Shaping a minibinder against a GST C-terminal domain-containing protein

A phenylalanine stands out in this site on the GST C-terminal domain-containing protein of Adineta steineri. It belongs to a hydrophobic patch bordered by polar and charged residues, and both the second and third helices of our 63-residue starting minibinder rest against it.

Target: MKNQGNRLLPDNPFLRAKVLQCTYDSLRLQKFGSEDVIYYIWHTPPERYDMNLLKKRKETLVKELIRWNNRLKGQNQETLYAIGNVFTLADVFLFPQLALLIHCGYPIQLHEQLGNFYYKHLCNRPSIHQSFPPHWSTTTSNILTDCSDIILNEK

Starting binder: MTIEEFEKKIDKKAKEFKKKGKPARDFMKEVIKDVEKENFDPSQLESLFRLLITQNFDYIESN

Structure prediction before any mutation:
């Protein structure tokens, strides 16, 4: 009898394809959030900020997070994982994007599935706290707090 | 390969990509390809998760 355990990439070809697609799709959040907004702000002197560009980049980020929230909402089970009811490679790549945004002040709780179910659930895993940079426990950032205005002006 | 060998491979790749000025998403795309080639079991999931969180944050914070 073959011993089948849980895997980051399932053996089922259809489910494996869904996990890989979701995993690659999470790189859009890395571009729109981590690179276009956070990295820009952290590595650009404030007097050189292009404020119109930043506003557009924050709008793009918010729209992408709305799409992710809707993707998780469509799974019909309080959205505890990116794909179905098991932890997969998709979560390994999605969660760090959300964690960085939240560390930078993003109001994730305004997205019900992403903030109140998905992120909250994964933060309860034993090893997650050990994975955050140590200085995050004593610092906060407000780079993304004004995204609440963008979310509330929904389109 | 073992998860420890994978961690060293990924750390080396991150340093190489940073030195070349590659965006973080290019590095992570290559890591996805590397994980896809491996057959990690569920007991290694949390270690891989920790590795990827750490590498992602270090990459963005450090330029």
């Amino acid at each position: 009898m073959k011993n089948q355990g849980n895997r980051l990439l399932p053996d089922n070809p259809f489910l494996r394809a869904k996990v890989l697609q979701c995993t690659y799709d999470s790189l859009r959040l890395q571009k729109f959030g981590s690179e276009d907004v956070i990295y820009y702000i952290w590595h650009t002197p404030p007097e050189r900020y292009d404020m119109n560009l930043l506003k557009k980049r924050k709008e793009t980020l918010v729209k992408e997070l709305i799409r992710w929230n809707n993707r998780l909402k469509g799974q019909n089970q309080e959205t505890l994982y990116a794909i179905g009811n098991v932890f997969t490679l998709a979560d390994v790549f999605l969660f760090p994007q959300l964690a960085l945004l939240i560390h930078c002040g993003y109001p994730i709780q305004l997205h019900e599935q992403l903030g109140n179910f998905y992120y909250k659930h994964l933060c309860n895993r034993p090893s997650i706290h050990q994975s955050f940079p140590p200085h995050w426990s004593t610092t906060t950032s407000n780079i993304l707090t004004d995204c609440s205005d963008i979310i509330l002006n929904e389109k | 390969m073992t998860i420890e060998e994978f961690e060293k491979k990924i750390d080396k790749k991150a340093k190489e990509f940073k030195k070349k000025g590659k965006p973080a998403r290019d590095f992570m795309k290559e890591v996805i390809k590397d994980v896809e080639k491996e057959n990690f079991d569920p007991s290694q999931l949390e270690s891989l998760f920790r590795l990827l969180i750490t590498q992602n944050f270090d990459y963005i914070e450090s330029n």

The structures and every change in binding are predictions, not measurements. Each mutant is built on the running best and compared with it. Swaps are always in the binder, and the residues they touch are the target's.

The first mutant combines K29I, N39W and T54Y. On helix 2, K29 lies against Y24 and L27, while loop residue N39 only grazes R7, and T54 on helix 3 grazes S131. The predicted effect is negative. I29 keeps the same partners, but W39 hardly reaches D11 and Y54 finds no steady contact. The binder's A24 and R25 also lose their backbone hydrogen bonds to target E35, a loss the new rings probably do little to offset.

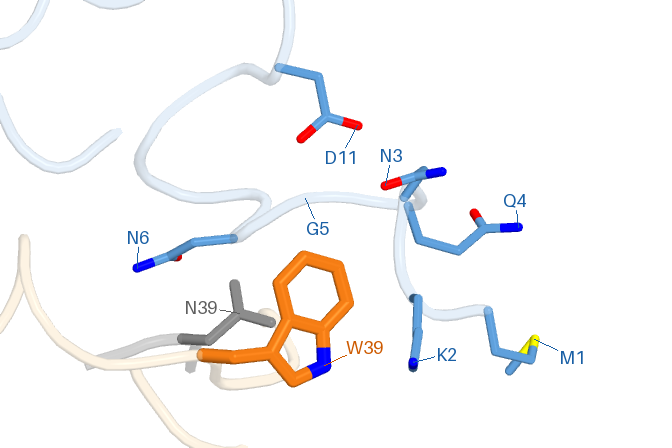
N39W near target N6 and D11, with the old side chain gray, the new one orange and target residues blue. Dashes in these pictures mark polar contacts in a single prediction; the text counts only contacts that most of the models share.

Next come I32L, L45Q and L52R. I32 on helix 2 touches T23, Y24, L27 and the phenylalanine, F93. On helix 3, L45 touches L8 and F87, and L52 touches V92 and F93. This mutant is expected to be a far weaker binder. It has no reliable modelled placement, so we can only infer that a polar glutamine and a charged arginine suit these hydrophobic surfaces poorly.

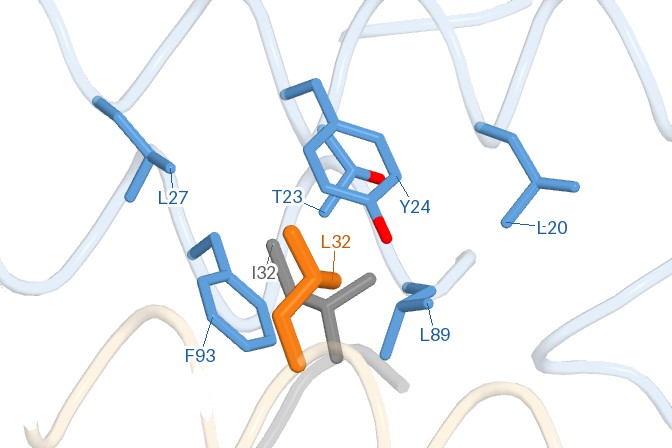
I32L with target T23, Y24, L27 and F93.

Consider E46D, R50L and E61F, all on helix 3. E46 forms a salt bridge with R125 and a hydrogen bond with S127, R50 rests on S131, and E61 touches W42 and hydrogen-bonds to H135. The predicted effect is about neutral, and the starting design stays. D46 has no steady partner, L50 still meets S131, and F61 lies against W42, L100 and W136. Added hydrophobic contact may balance the lost polar bonds.

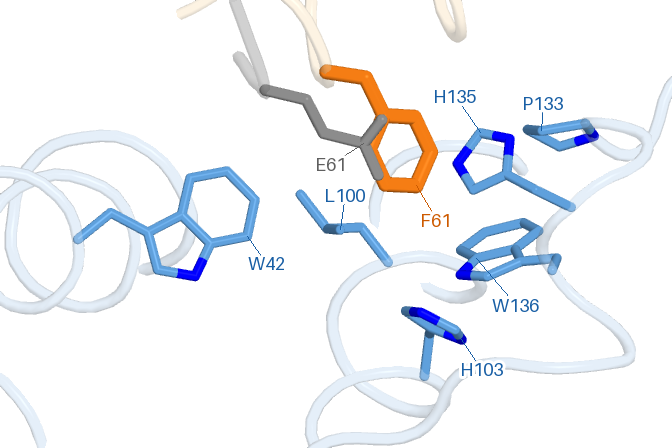
E61F with target W42, L100, H135 and W136.

The single swap L45I moves the branch point of the side chain touching L8 and F87. Predicted binding is essentially unchanged, and the swap is not kept. Isoleucine reaches the same residues, suggesting that this spot accepts either hydrophobic shape.

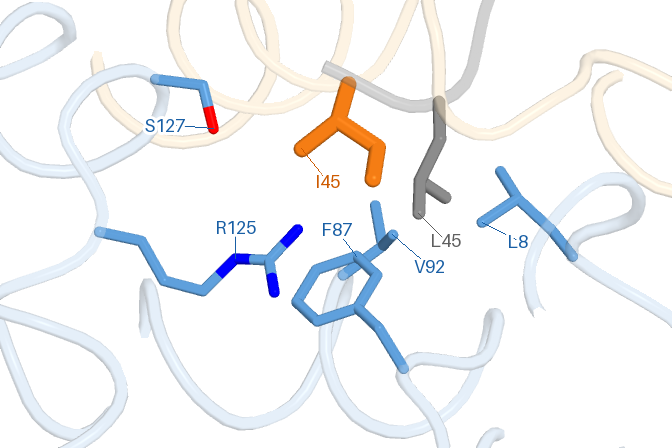
L45I with target L8 and F87.

Now take M28V, K33R and I60T. On helix 2, M28 contacts Q30 and F93 while K33 brushes Y24. Near the end of helix 3, I60 contacts S34, W42 and L100. The set is computed to be strongly unfavorable, and no trustworthy complex emerges. Valine is shorter than methionine, and threonine is smaller and more polar than isoleucine, so both helices may lose packing at once.

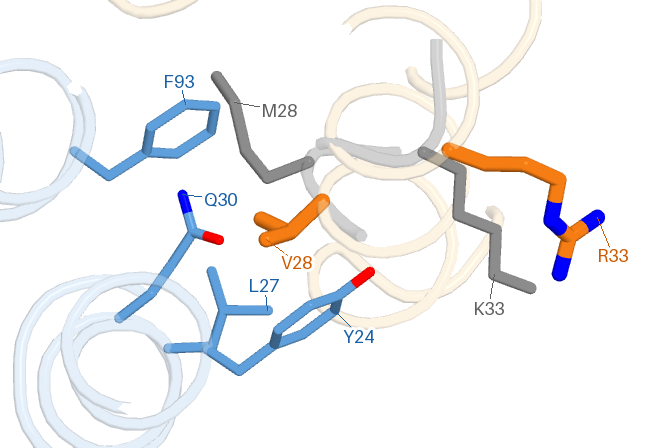
M28V and K33R, overlaid on the earlier design's pose, with target Y24, L27, Q30 and F93.

A24N, M28L and I32M all fall on helix 2. A24 touches Q30 and makes a backbone hydrogen bond to E35, while M28 and I32 share F93. The mutant is expected to be a weaker binder. N24 only skims Q30 and E35, although L28 adds L27 and M32 keeps isoleucine's partners. Asparagine may fit poorly where alanine lets the helix approach closely, but its effect is not isolated.

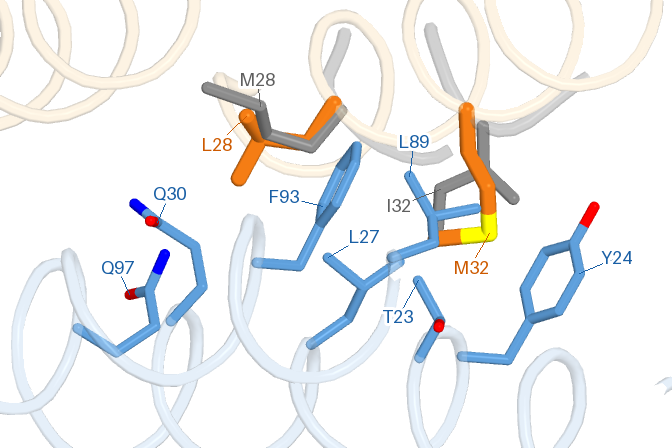
I32M and M28L with target Y24, L27, Q30 and F93.

P42L replaces the proline at the start of helix 3, which rests on N6. The predicted effect is positive, and this becomes the running best. L42 still touches N6, adds a backbone-to-backbone hydrogen bond with it, and reaches F87. Unlike proline, leucine has a backbone NH to donate, and its side chain extends farther. Both features plausibly help.

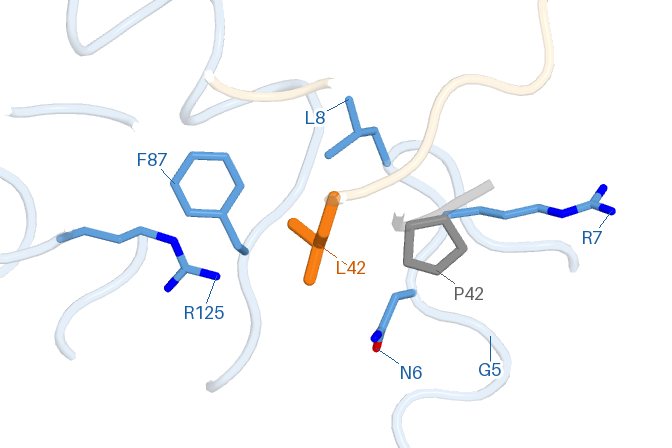
P42L with target N6 and F87.

On that background come I32L, F40Y and F49Y. I32 sits by Y24 and F93, loop residue F40 pairs its backbone with that of L8, and F49 on helix 3 nestles among F87, D91, V92, F95, P96 and I128. The predicted effect is strongly negative. L32 stays packed, but Y40 loses the backbone bond and Y49 retains only F87, V92 and I128. The added hydroxyls may be hard to accommodate, since burying one usually requires room and a polar partner.

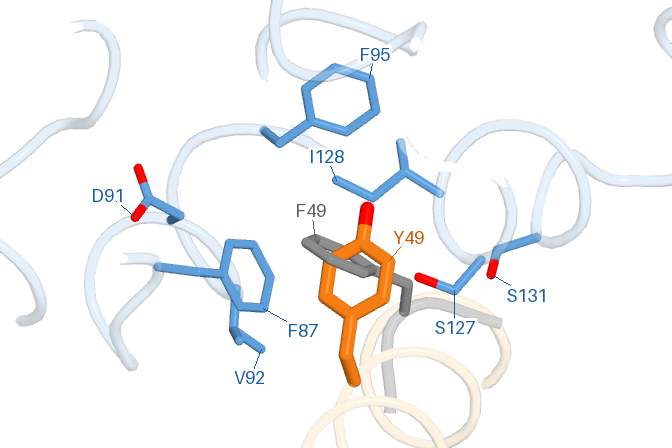
F49Y with target F87, D91, V92, F95 and I128.

F57L changes a helix 3 ring that contacts W42, L100 and W136. Computed binding stays about level, so the running best stands. L57 keeps L100 and W136 and trades W42 for P133. An aromatic ring appears dispensable here.

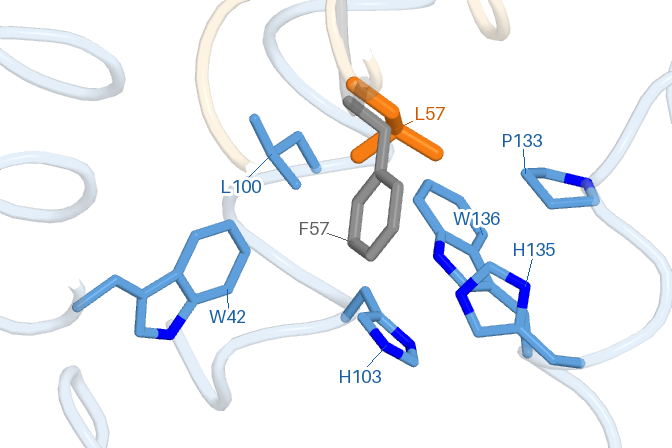
F57L with target W42, L100, P133 and W136.

D41I alters the loop just before helix 3, where aspartate has only glancing contact with N6, R7 and L8. The swap is computed to be highly unfavorable. I41 leans on R7, but the binder's L42, L52 and I53 lose packing against N6, P96 and W136, respectively. Aspartate's own contacts do not explain so large a cost. It often caps the start of a helix, so it may hold helix 3 in position.

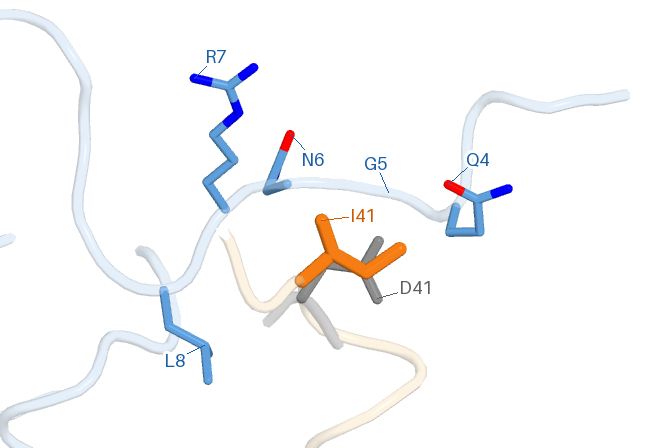
D41I with target N6, R7 and L8.

L52A shortens a side chain in the middle of helix 3 that meets V92, F93 and P96. We expect a weaker binder from the prediction. Alanine scarcely reaches V92 and P96 and leaves F93 altogether. Because this swap stands alone, it is good evidence that hydrophobic bulk matters here.

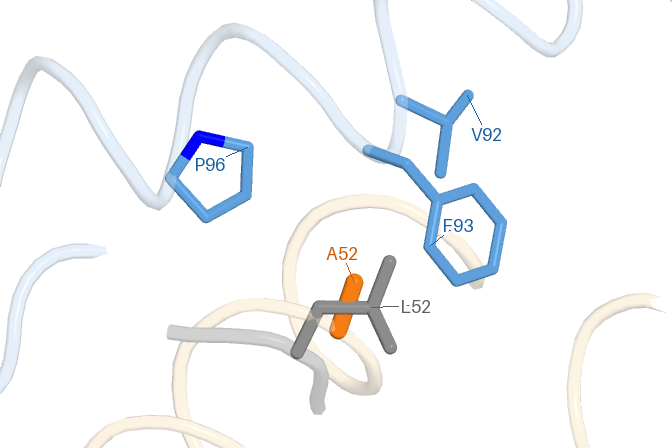
L52A with target V92, F93 and P96.

Another mutant carries R25T, K29R and E61T. R25 on helix 2 makes a backbone hydrogen bond to E35 and lies against K31. K29 touches Y24 and L27, and E61 touches W42, with a backbone hydrogen bond to H43. The combination is computed to be favorable, and all three swaps join P42L in the running best. T25 fits against Q30, K31 and E35, keeping the backbone bond and adding a further hydrogen bond to E35. R29 keeps lysine's partners, and T61 retains W42. Removing a positive charge beside target K31 is a likely benefit, though the other swaps may contribute.

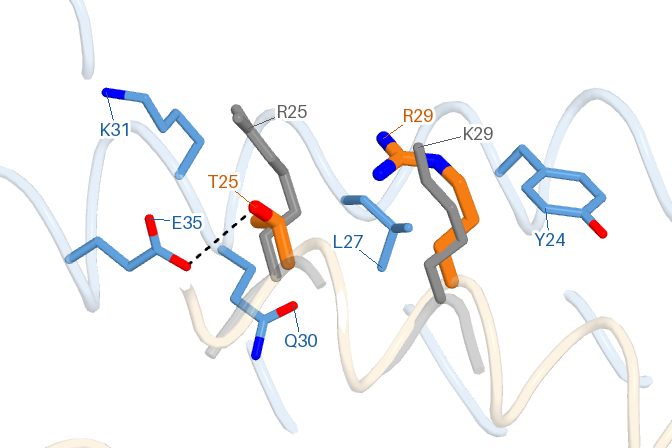
R25T and K29R with target Y24, L27, K31 and E35.

Back on helix 3 are E46D, R50K and F57D. Here E46 touches S127 and has a backbone hydrogen bond to S131, R50 bonds to the backbone of Q130, and F57 contacts W42, L100 and W136. This mutant is expected to be a stronger binder and becomes the running best. D46 gains a salt bridge to R125 and a hydrogen bond to S127, and K50 rests on S131. D57 sits against P133 and hydrogen-bonds to H135 and W136, whose rings carry NH groups that a carboxylate can engage. These polar bonds may explain the gain together. Recall that D46 finds no partner alongside R50L and E61F, so its role seems to depend on context.

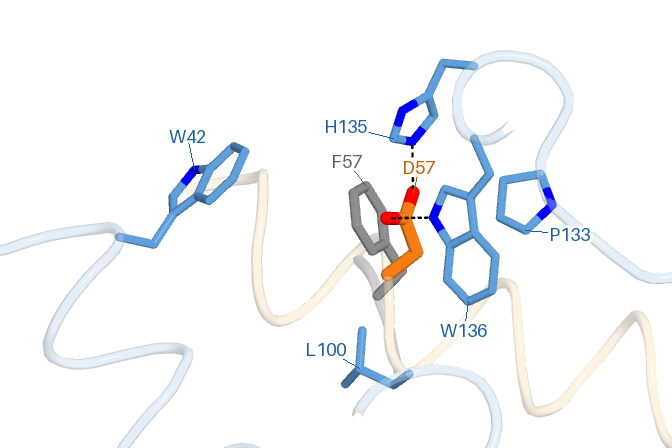
F57D with target P133, H135 and W136.

Now consider D46E, I60L and N63D. D46 engages R125, S127 and S131. I60 contacts S34, I38, Y39, W42 and L100, with backbone hydrogen bonds to W42 and H43, and terminal N63 brushes Y39 and H43. The predicted effect is negative. E46 loses the salt bridge and the S127 hydrogen bond, L60 loses I38 and the backbone bond to W42, and D63 remains peripheral. Side-chain length and branching probably matter even where the chemistry is conserved.

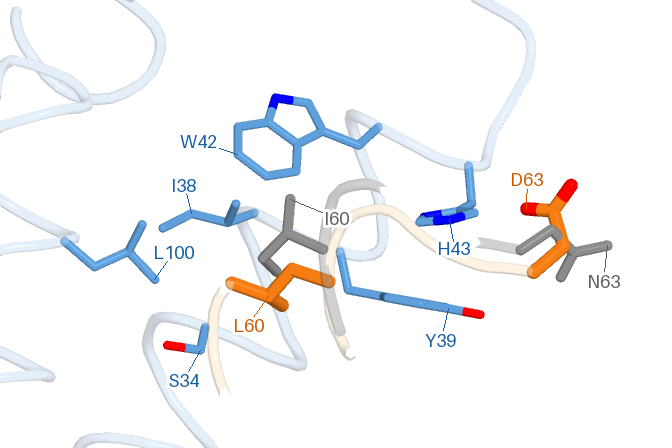
I60L and N63D with target I38, Y39, W42 and H43.

T25R, N39Y and K50H follow. T25 touches Q30 and K31 and keeps its backbone bond to E35, N39 grazes R7, and K50 rests on S131. The result is expected to be a much weaker binder. R25 forms a salt bridge with E35 but again puts positive charge near K31. Y39 hydrogen-bonds to R7, and H50 keeps S131. Meanwhile, the binder's L42 loses F87 and its F49 loses L122. Repulsion and a disturbed helix 3 may outweigh the new bonds.

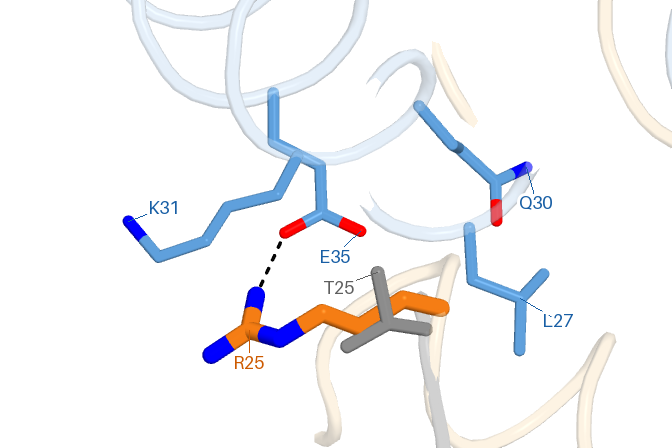
T25R with target Q30, K31 and E35.

T25R also appears with N56E and S62T. T25 has the same starting contacts, N56 on helix 3 hydrogen-bonds to Q97, and S62 in the tail skims Y39 and H43. This set is computed to be strongly unfavorable. R25 again bridges to E35 and touches K31, E56 leaves Q97 for S34, Y39 and L100, and T62 has no lasting contact. Both mutants restoring arginine fare badly, which casts suspicion on it. However, no close charge clash appears this time, and placing glutamate against hydrophobic L100 could also be costly.

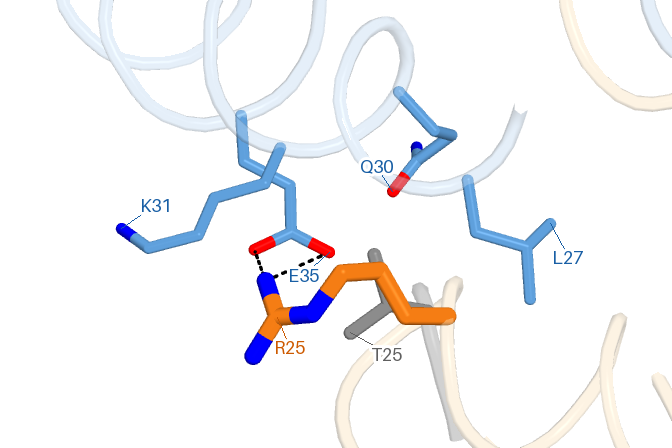
T25R with target L27, Q30, K31 and E35.

The overall best design carries R25T, K29R, P42L, E46D, R50K, F57D and E61T, and is expected to be a far stronger binder than the starting one.

Final binder: MTIEEFEKKIDKKAKEFKKKGKPATDFMREVIKDVEKENFDLSQLDSLFKLLITQNDDYITSN

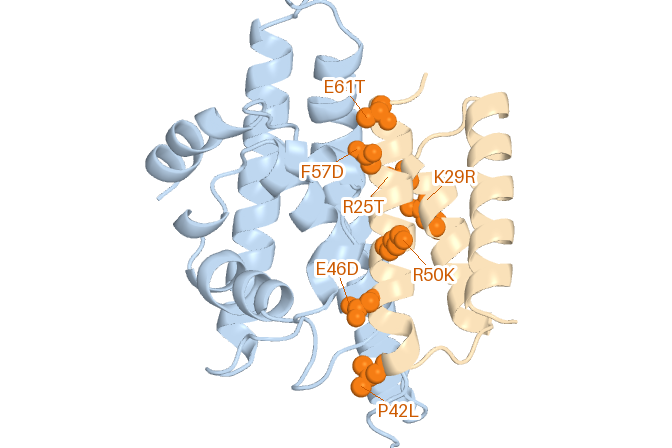
The final complex, with the target pale blue, the binder pale orange and side chains that differ from the start as orange spheres.

The predictions favor a hydrophobic center, with binder M28, V31, I32 and L52 around target F93, and binder F49 and I53 against target F95 and P96. Position 52 needs bulk, while 45 accepts leucine or isoleucine. At one end of helix 3, the favored arrangement is F40 and L42 bonding to the backbone of target L8 and N6, with aspartate kept at 41. At the other, it is isoleucine at 60 against target I38 and W42.

Around the rim, on evidence from combined swaps, the predictions favor short polar side chains: threonine at 25 beside target K31 and E35, aspartate at 46 facing R125, asparagine at 56 facing Q97, and aspartate at 57 facing H135 and W136. They argue directly against alanine at 52 and isoleucine at 41. Less directly, they warn against arginine at 25, tyrosine at 40 and 49, and polar or charged side chains at 45, 52 and 60.